Target, the L-amino acid N-acyltransferase YncA from Bacillaceae: MYCRRAVKEDIEEIQDIAIQSWHDTYEGLIPRDVQDAFLNKAYSKERLEQRINKANMFVCEKAGHMIGFAGFFYETPTHAEVSAIYVLPGAQREGVGSALMRHLWAHMQNVENLYVDIESGNEKAENFYQSLGFKQEQEFEEVFEGFTLQTKRFRLQAK

Starting antibody Fv: VH: DVKLVESGGGLVKLGGSLKLSCAASGFTFYILYESWVRQTPEKRLELVAVINDDGSEIYYPDTVKGRFTISRDNAQNTLYLQMSSLKSEDTALYYCARYNKLRFGYKSYWGQGTTLTVSS VL: DVVMTQTPLSLPVSLGDQASISCRSSQSLLDEYGWVSLHWYLQKPGQSPKLLIYKVSNRASGVPDRFSGSGSGTDFTLKISRVEAEDLGVYFCSQTYAQPITFGGGTKLEIK

The site spans target strands carrying E75, H79, F140, E142 and F144, and helices carrying F38, K41, R47 and K54. Numbering runs sequentially along each chain. All structures and binding outcomes here are predicted by computer, not measured.

## Heavy 99, light 35

What do heavy Y99->F and light W35->F do together?

The modelled interaction gets stronger, and this mutant becomes the parent sequence. In CDR-L1, the smaller ring still packs on target K41 and F144 but leaves F38. Heavy 99, in CDR-H3, makes no steady contact either way. Nearby, the heavy G105 backbone gains a hydrogen bond to target E142, while heavy R103 loses its salt bridge there. Neither mutation can be credited alone.

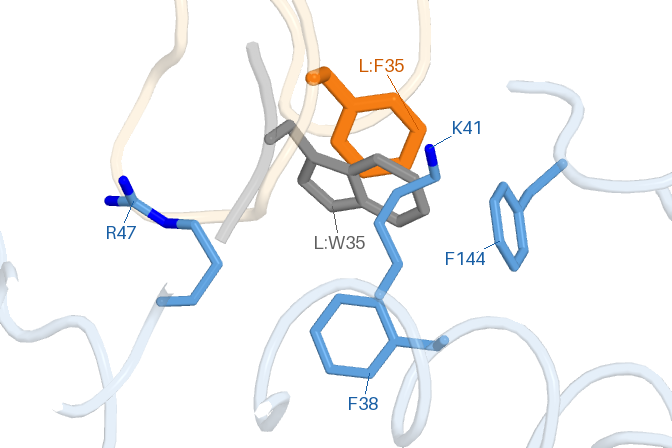
Light W35->F near target F38, K41 and F144, with the old side chain gray, the new one orange and target residues blue. Dashes in these pictures mark polar contacts in a single prediction; the discussion ignores those that don't recur across predictions.

## Heavy 53, light 31

How does a mutant with heavy D53->E and light D31->W fare?

It scores below the parent sequence. The longer acid in CDR-H2 keeps the salt bridge to target R155 and hydrogen-bonds to Y115, but approaches E137, which may repel it. Light W31 keeps a backbone bond to target R47 and adds packing on F73.

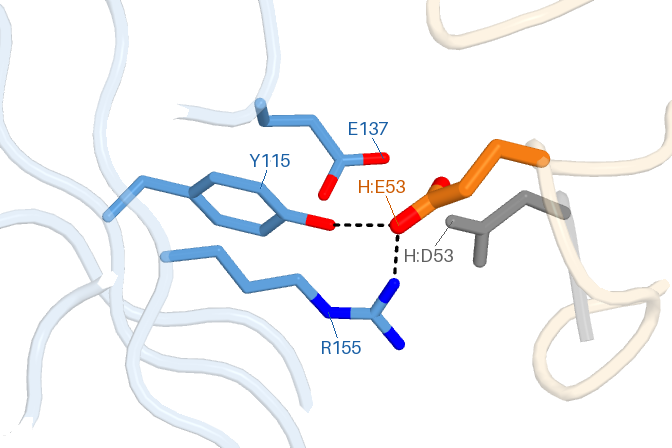
Heavy D53->E near target Y115, E137 and R155.

## Heavy 108, light 35

What follows from heavy S108->T with light F35->W?

The modelled interaction gets weaker. Tryptophan regains target F38 alongside K41 and F144, while heavy 108 has no stable contact before or after. The added packing does not explain the decline.

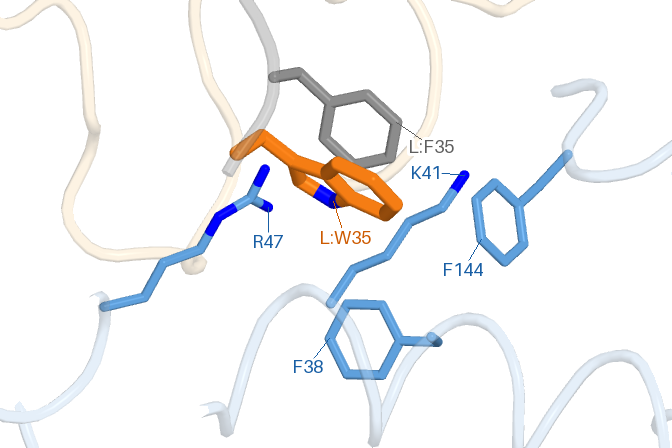
Light F35->W near target F38, K41 and F144.

## Heavy 52

What does heavy N52->L do alone?

It scores above the parent sequence and is carried forward. Asparagine held no steady contact, whereas leucine packs on target T76 and H79, suggesting that this patch suits a nonpolar side chain. Heavy Y33 also gains a hydrogen bond to target E75, though heavy D53 loses its salt bridge to R155.

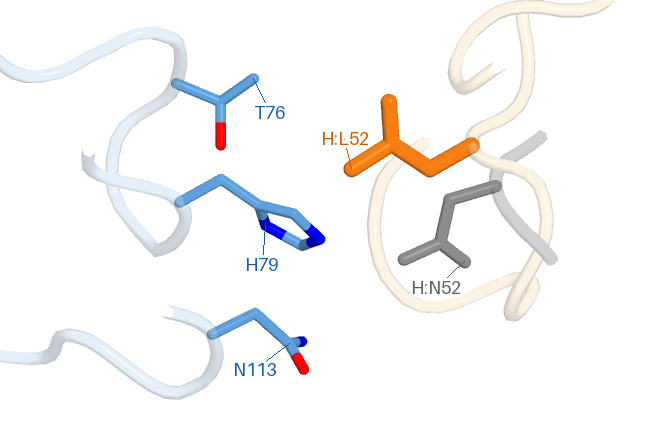
Heavy N52->L near target T76 and H79.

## Heavy 105, light 30

What happens with heavy G105->T and light L30->V?

The modelled interaction gets stronger, and both are kept. Glycine bonded to target E142 only through its backbone; threonine adds a side-chain hydrogen bond and packing. Light V30 only grazes target R47, where leucine packed. The threonine is the likelier contributor, though it is not tested alone.

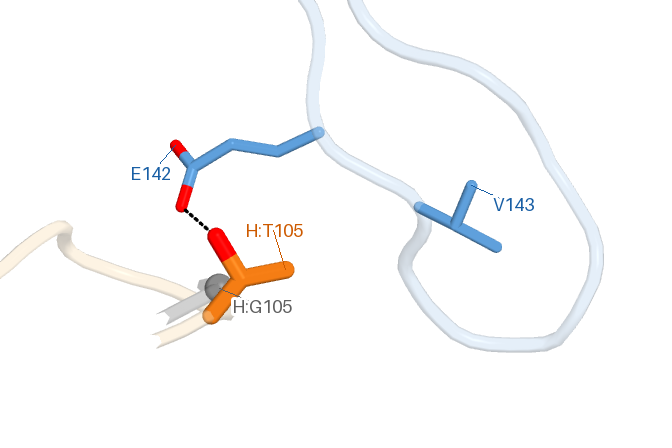
Heavy G105->T beside target E142 and V143.

## Heavy 31, 52 and 105, light 30

How do heavy I31->T, L52->D and T105->S combine with light V30->L?

This mutant scores far below the parent sequence. Heavy D52 gives up the packing on target T76 and H79, heavy S105 loses the side-chain bond to E142, and heavy Y33 loses its bond to E75. These losses plausibly outweigh light L30 packing on target R47 again. Heavy 31 has no steady contact in either form.

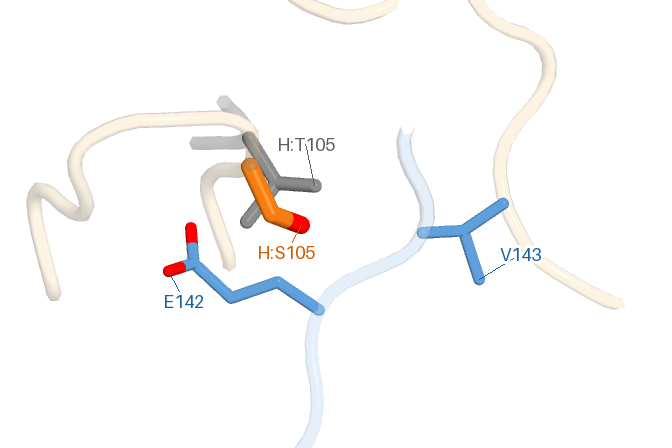
Heavy T105->S beside target E142 and V143.

## Heavy 29 and 52, light 30 and 35

What about heavy F29->Y and L52->N with light V30->L and F35->W?

The modelled interaction gets much weaker. Heavy Y29 gains packing on target F140 and light L30 on R47, while light W35 misses F38, which phenylalanine reaches in this parent. Heavy N52 leaves target T76 and H79, and heavy Y33 again loses its bond to E75. Removing the leucine is a likely cause, given its benefit alone.

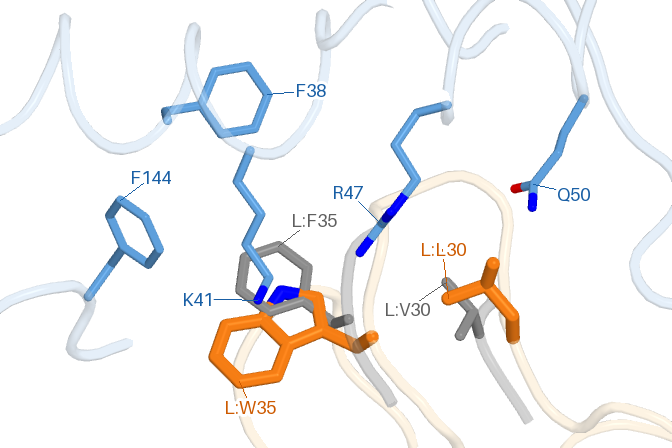
Light F35->W and V30->L near target F38, K41, R47 and F144.

## Heavy 56 and 100, light 37 and 96

What comes of heavy S56->E and N100->R with light S37->L and T96->S?

The mutant scores above the parent sequence and replaces it. Heavy R100 hydrogen-bonds to target Q138, which the shorter asparagine did not reach. Heavy 56 stays at the fringe near target T78, and neither light position makes steady contact. Heavy D53 gains a hydrogen bond to target H79 as heavy L52 loses its packing there. The arginine may help, but credit cannot be assigned.

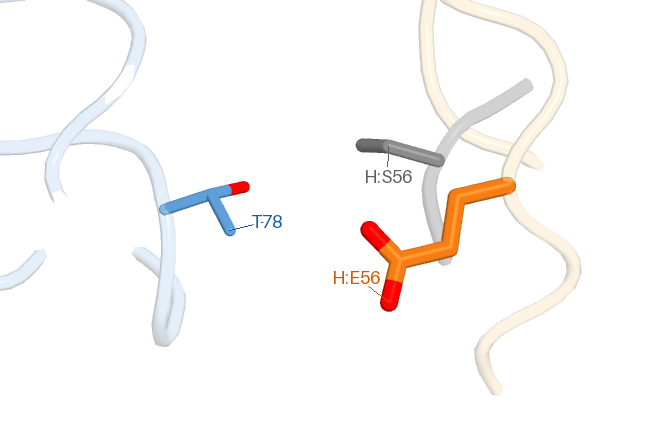
Heavy S56->E near target T78, with the old binder laid onto the new pose.

## Heavy 30, light 30

What is the effect of heavy Y30->T and light V30->D?

The modelled interaction is about the same, and the parent sequence stays. In CDR-H1, threonine keeps the backbone bond to target Q138 but loses tyrosine's contacts with Y115 and E137, so the ring appears dispensable. Light D30 only brushes target R47, forming no salt bridge in place of valine's packing.

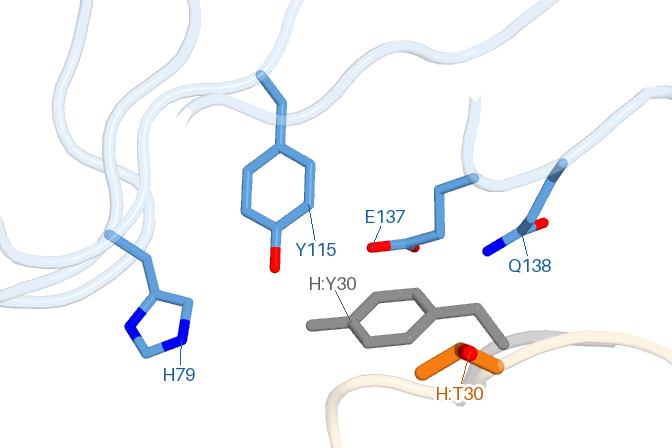
Heavy Y30->T near target Y115, E137 and Q138.

## Heavy 29, light 35

Where do heavy F29->Y and light F35->L leave the design?

It scores below the parent sequence. Leucine packs on target K41 but loses F144, which an aromatic ring may reach more easily. Heavy 29 goes from grazing target Q138 to no steady contact.

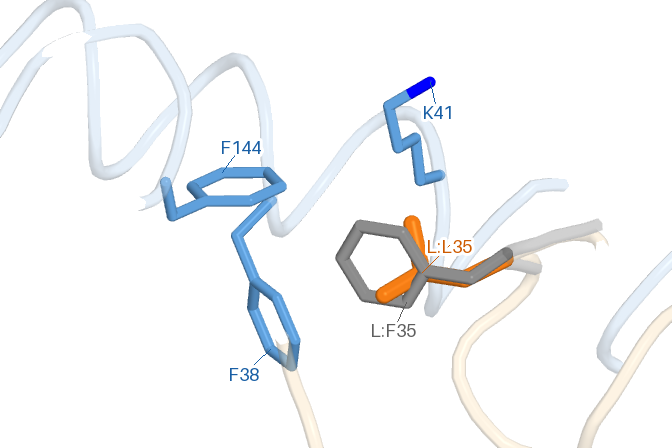
Light F35->L near target K41 and F144.

## Heavy 56, light 35

What if heavy E56->Y accompanies light F35->V?

The modelled interaction gets weaker. Valine, probably too short, loses both target K41 and F144. Heavy 56 remains peripheral, skimming target P77 instead of T78.

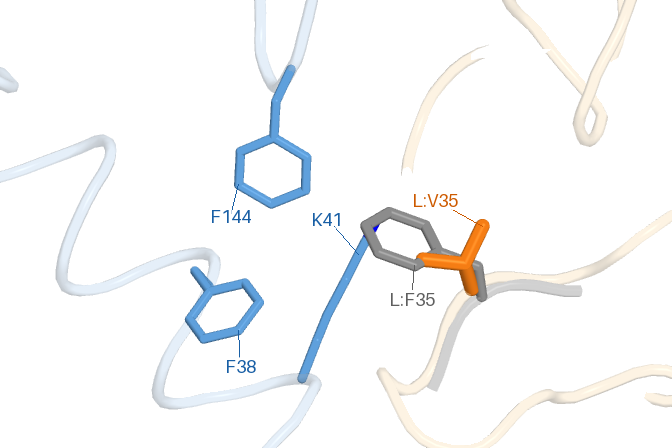
Light F35->V near target K41 and F144.

## Heavy 100 and 104

How does the pair heavy R100->K and F104->R perform?

It scores far below the parent sequence. Lysine loses the hydrogen bond to target Q138. Heavy R104 still packs on target F38, E142, F144 and L149, and adds salt bridges to E119 and E142. Burying a charge among largely nonpolar neighbours may cost more than those bridges repay.

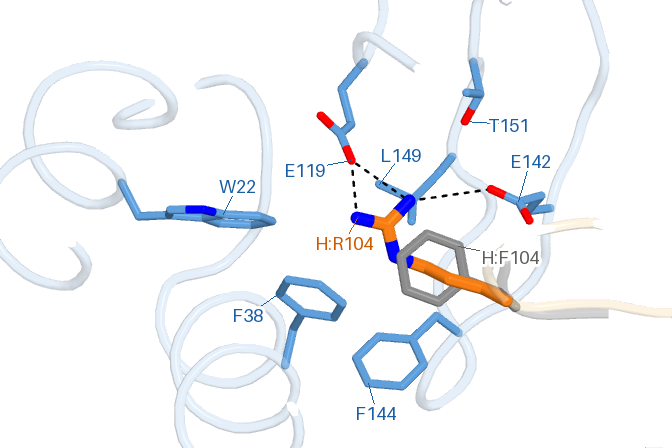
Heavy F104->R among target F38, E119, E142, F144 and L149.

## Heavy 30, light 34

What do heavy Y30->R and light G34->L bring?

The modelled interaction gets much weaker. Arginine loses the bonds to target Y115 and Q138 and sits near the like-charged R155. Light L34 packs on target A42 and R47, where glycine had little contact, but light D31 loses its backbone bond to R47. Repulsion or a crowded CDR-L1 could be responsible.

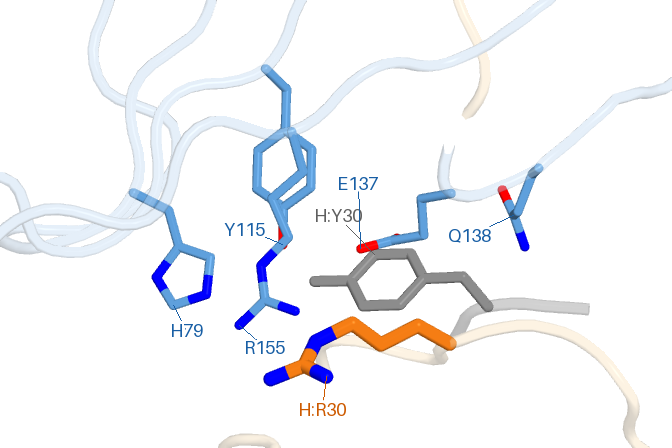
Heavy Y30->R near target Y115, E137, Q138 and R155.

## Heavy 30, 100 and 104, light 33

What results from heavy Y30->K, R100->V and F104->L with light Y33->R?

The mutant scores far below the parent sequence, and the pose shifts. Heavy K30 and V100 lose the hydrogen bonds to target Q138, while heavy L104 keeps phenylalanine's partners. Light R33 trades packing on target F38 and S83 for salt bridges to E81 and D117, but lies near R153. No single cause can be isolated.

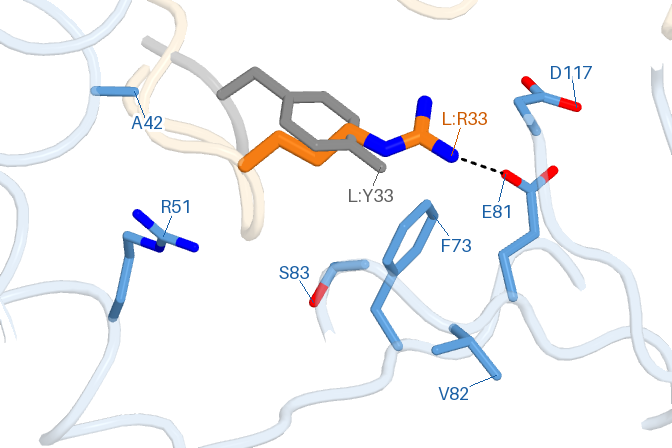
Light Y33->R near target F73, E81, S83 and D117.

## The best design

The best design carries heavy N52->L, S56->E, Y99->F, N100->R and G105->T, with light L30->V, W35->F, S37->L and T96->S. It scores far above the start, with a confidently predicted interface.

Its sequence: VH: DVKLVESGGGLVKLGGSLKLSCAASGFTFYILYESWVRQTPEKRLELVAVILDDGEEIYYPDTVKGRFTISRDNAQNTLYLQMSSLKSEDTALYYCARFRKLRFTYKSYWGQGTTLTVSS VL: DVVMTQTPLSLPVSLGDQASISCRSSQSLVDEYGFVLLHWYLQKPGQSPKLLIYKVSNRASGVPDRFSGSGSGTDFTLKISRVEAEDLGVYFCSQSYAQPITFGGGTKLEIK

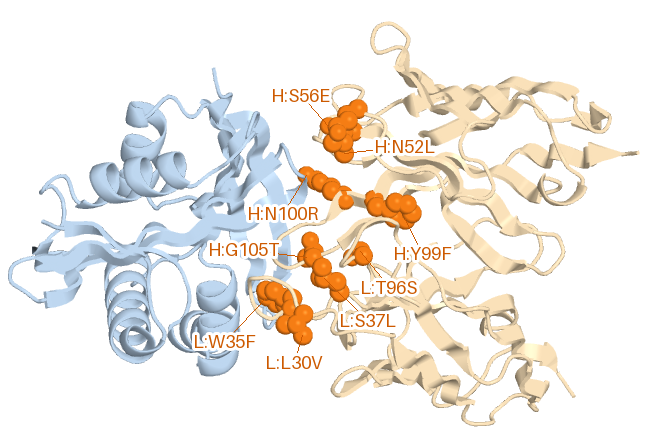
The final complex, with the target pale blue, the binder pale orange and side chains that differ from the start as orange spheres.

## What the target wants

The predictions favor aromatic packing around target F38, F73 and F144, supplied by heavy F104 and light Y33 and F35. They favor leucine at heavy 52 against target T76, the only mutation tested alone. The preferred polar pairings are heavy T105 and the CDR-H3 backbone with target E142, heavy R100 with Q138, heavy Y33 and K101 with E75, and light E32 with R51 and K54. Heavy 30 appears to accept tyrosine or threonine.

With the caution that these mutations came in groups, the predictions argue against polar residues at heavy 52, positive charge at heavy 30, heavy 104 or light 33, bulk at light 34, and tryptophan, leucine or valine at light 35.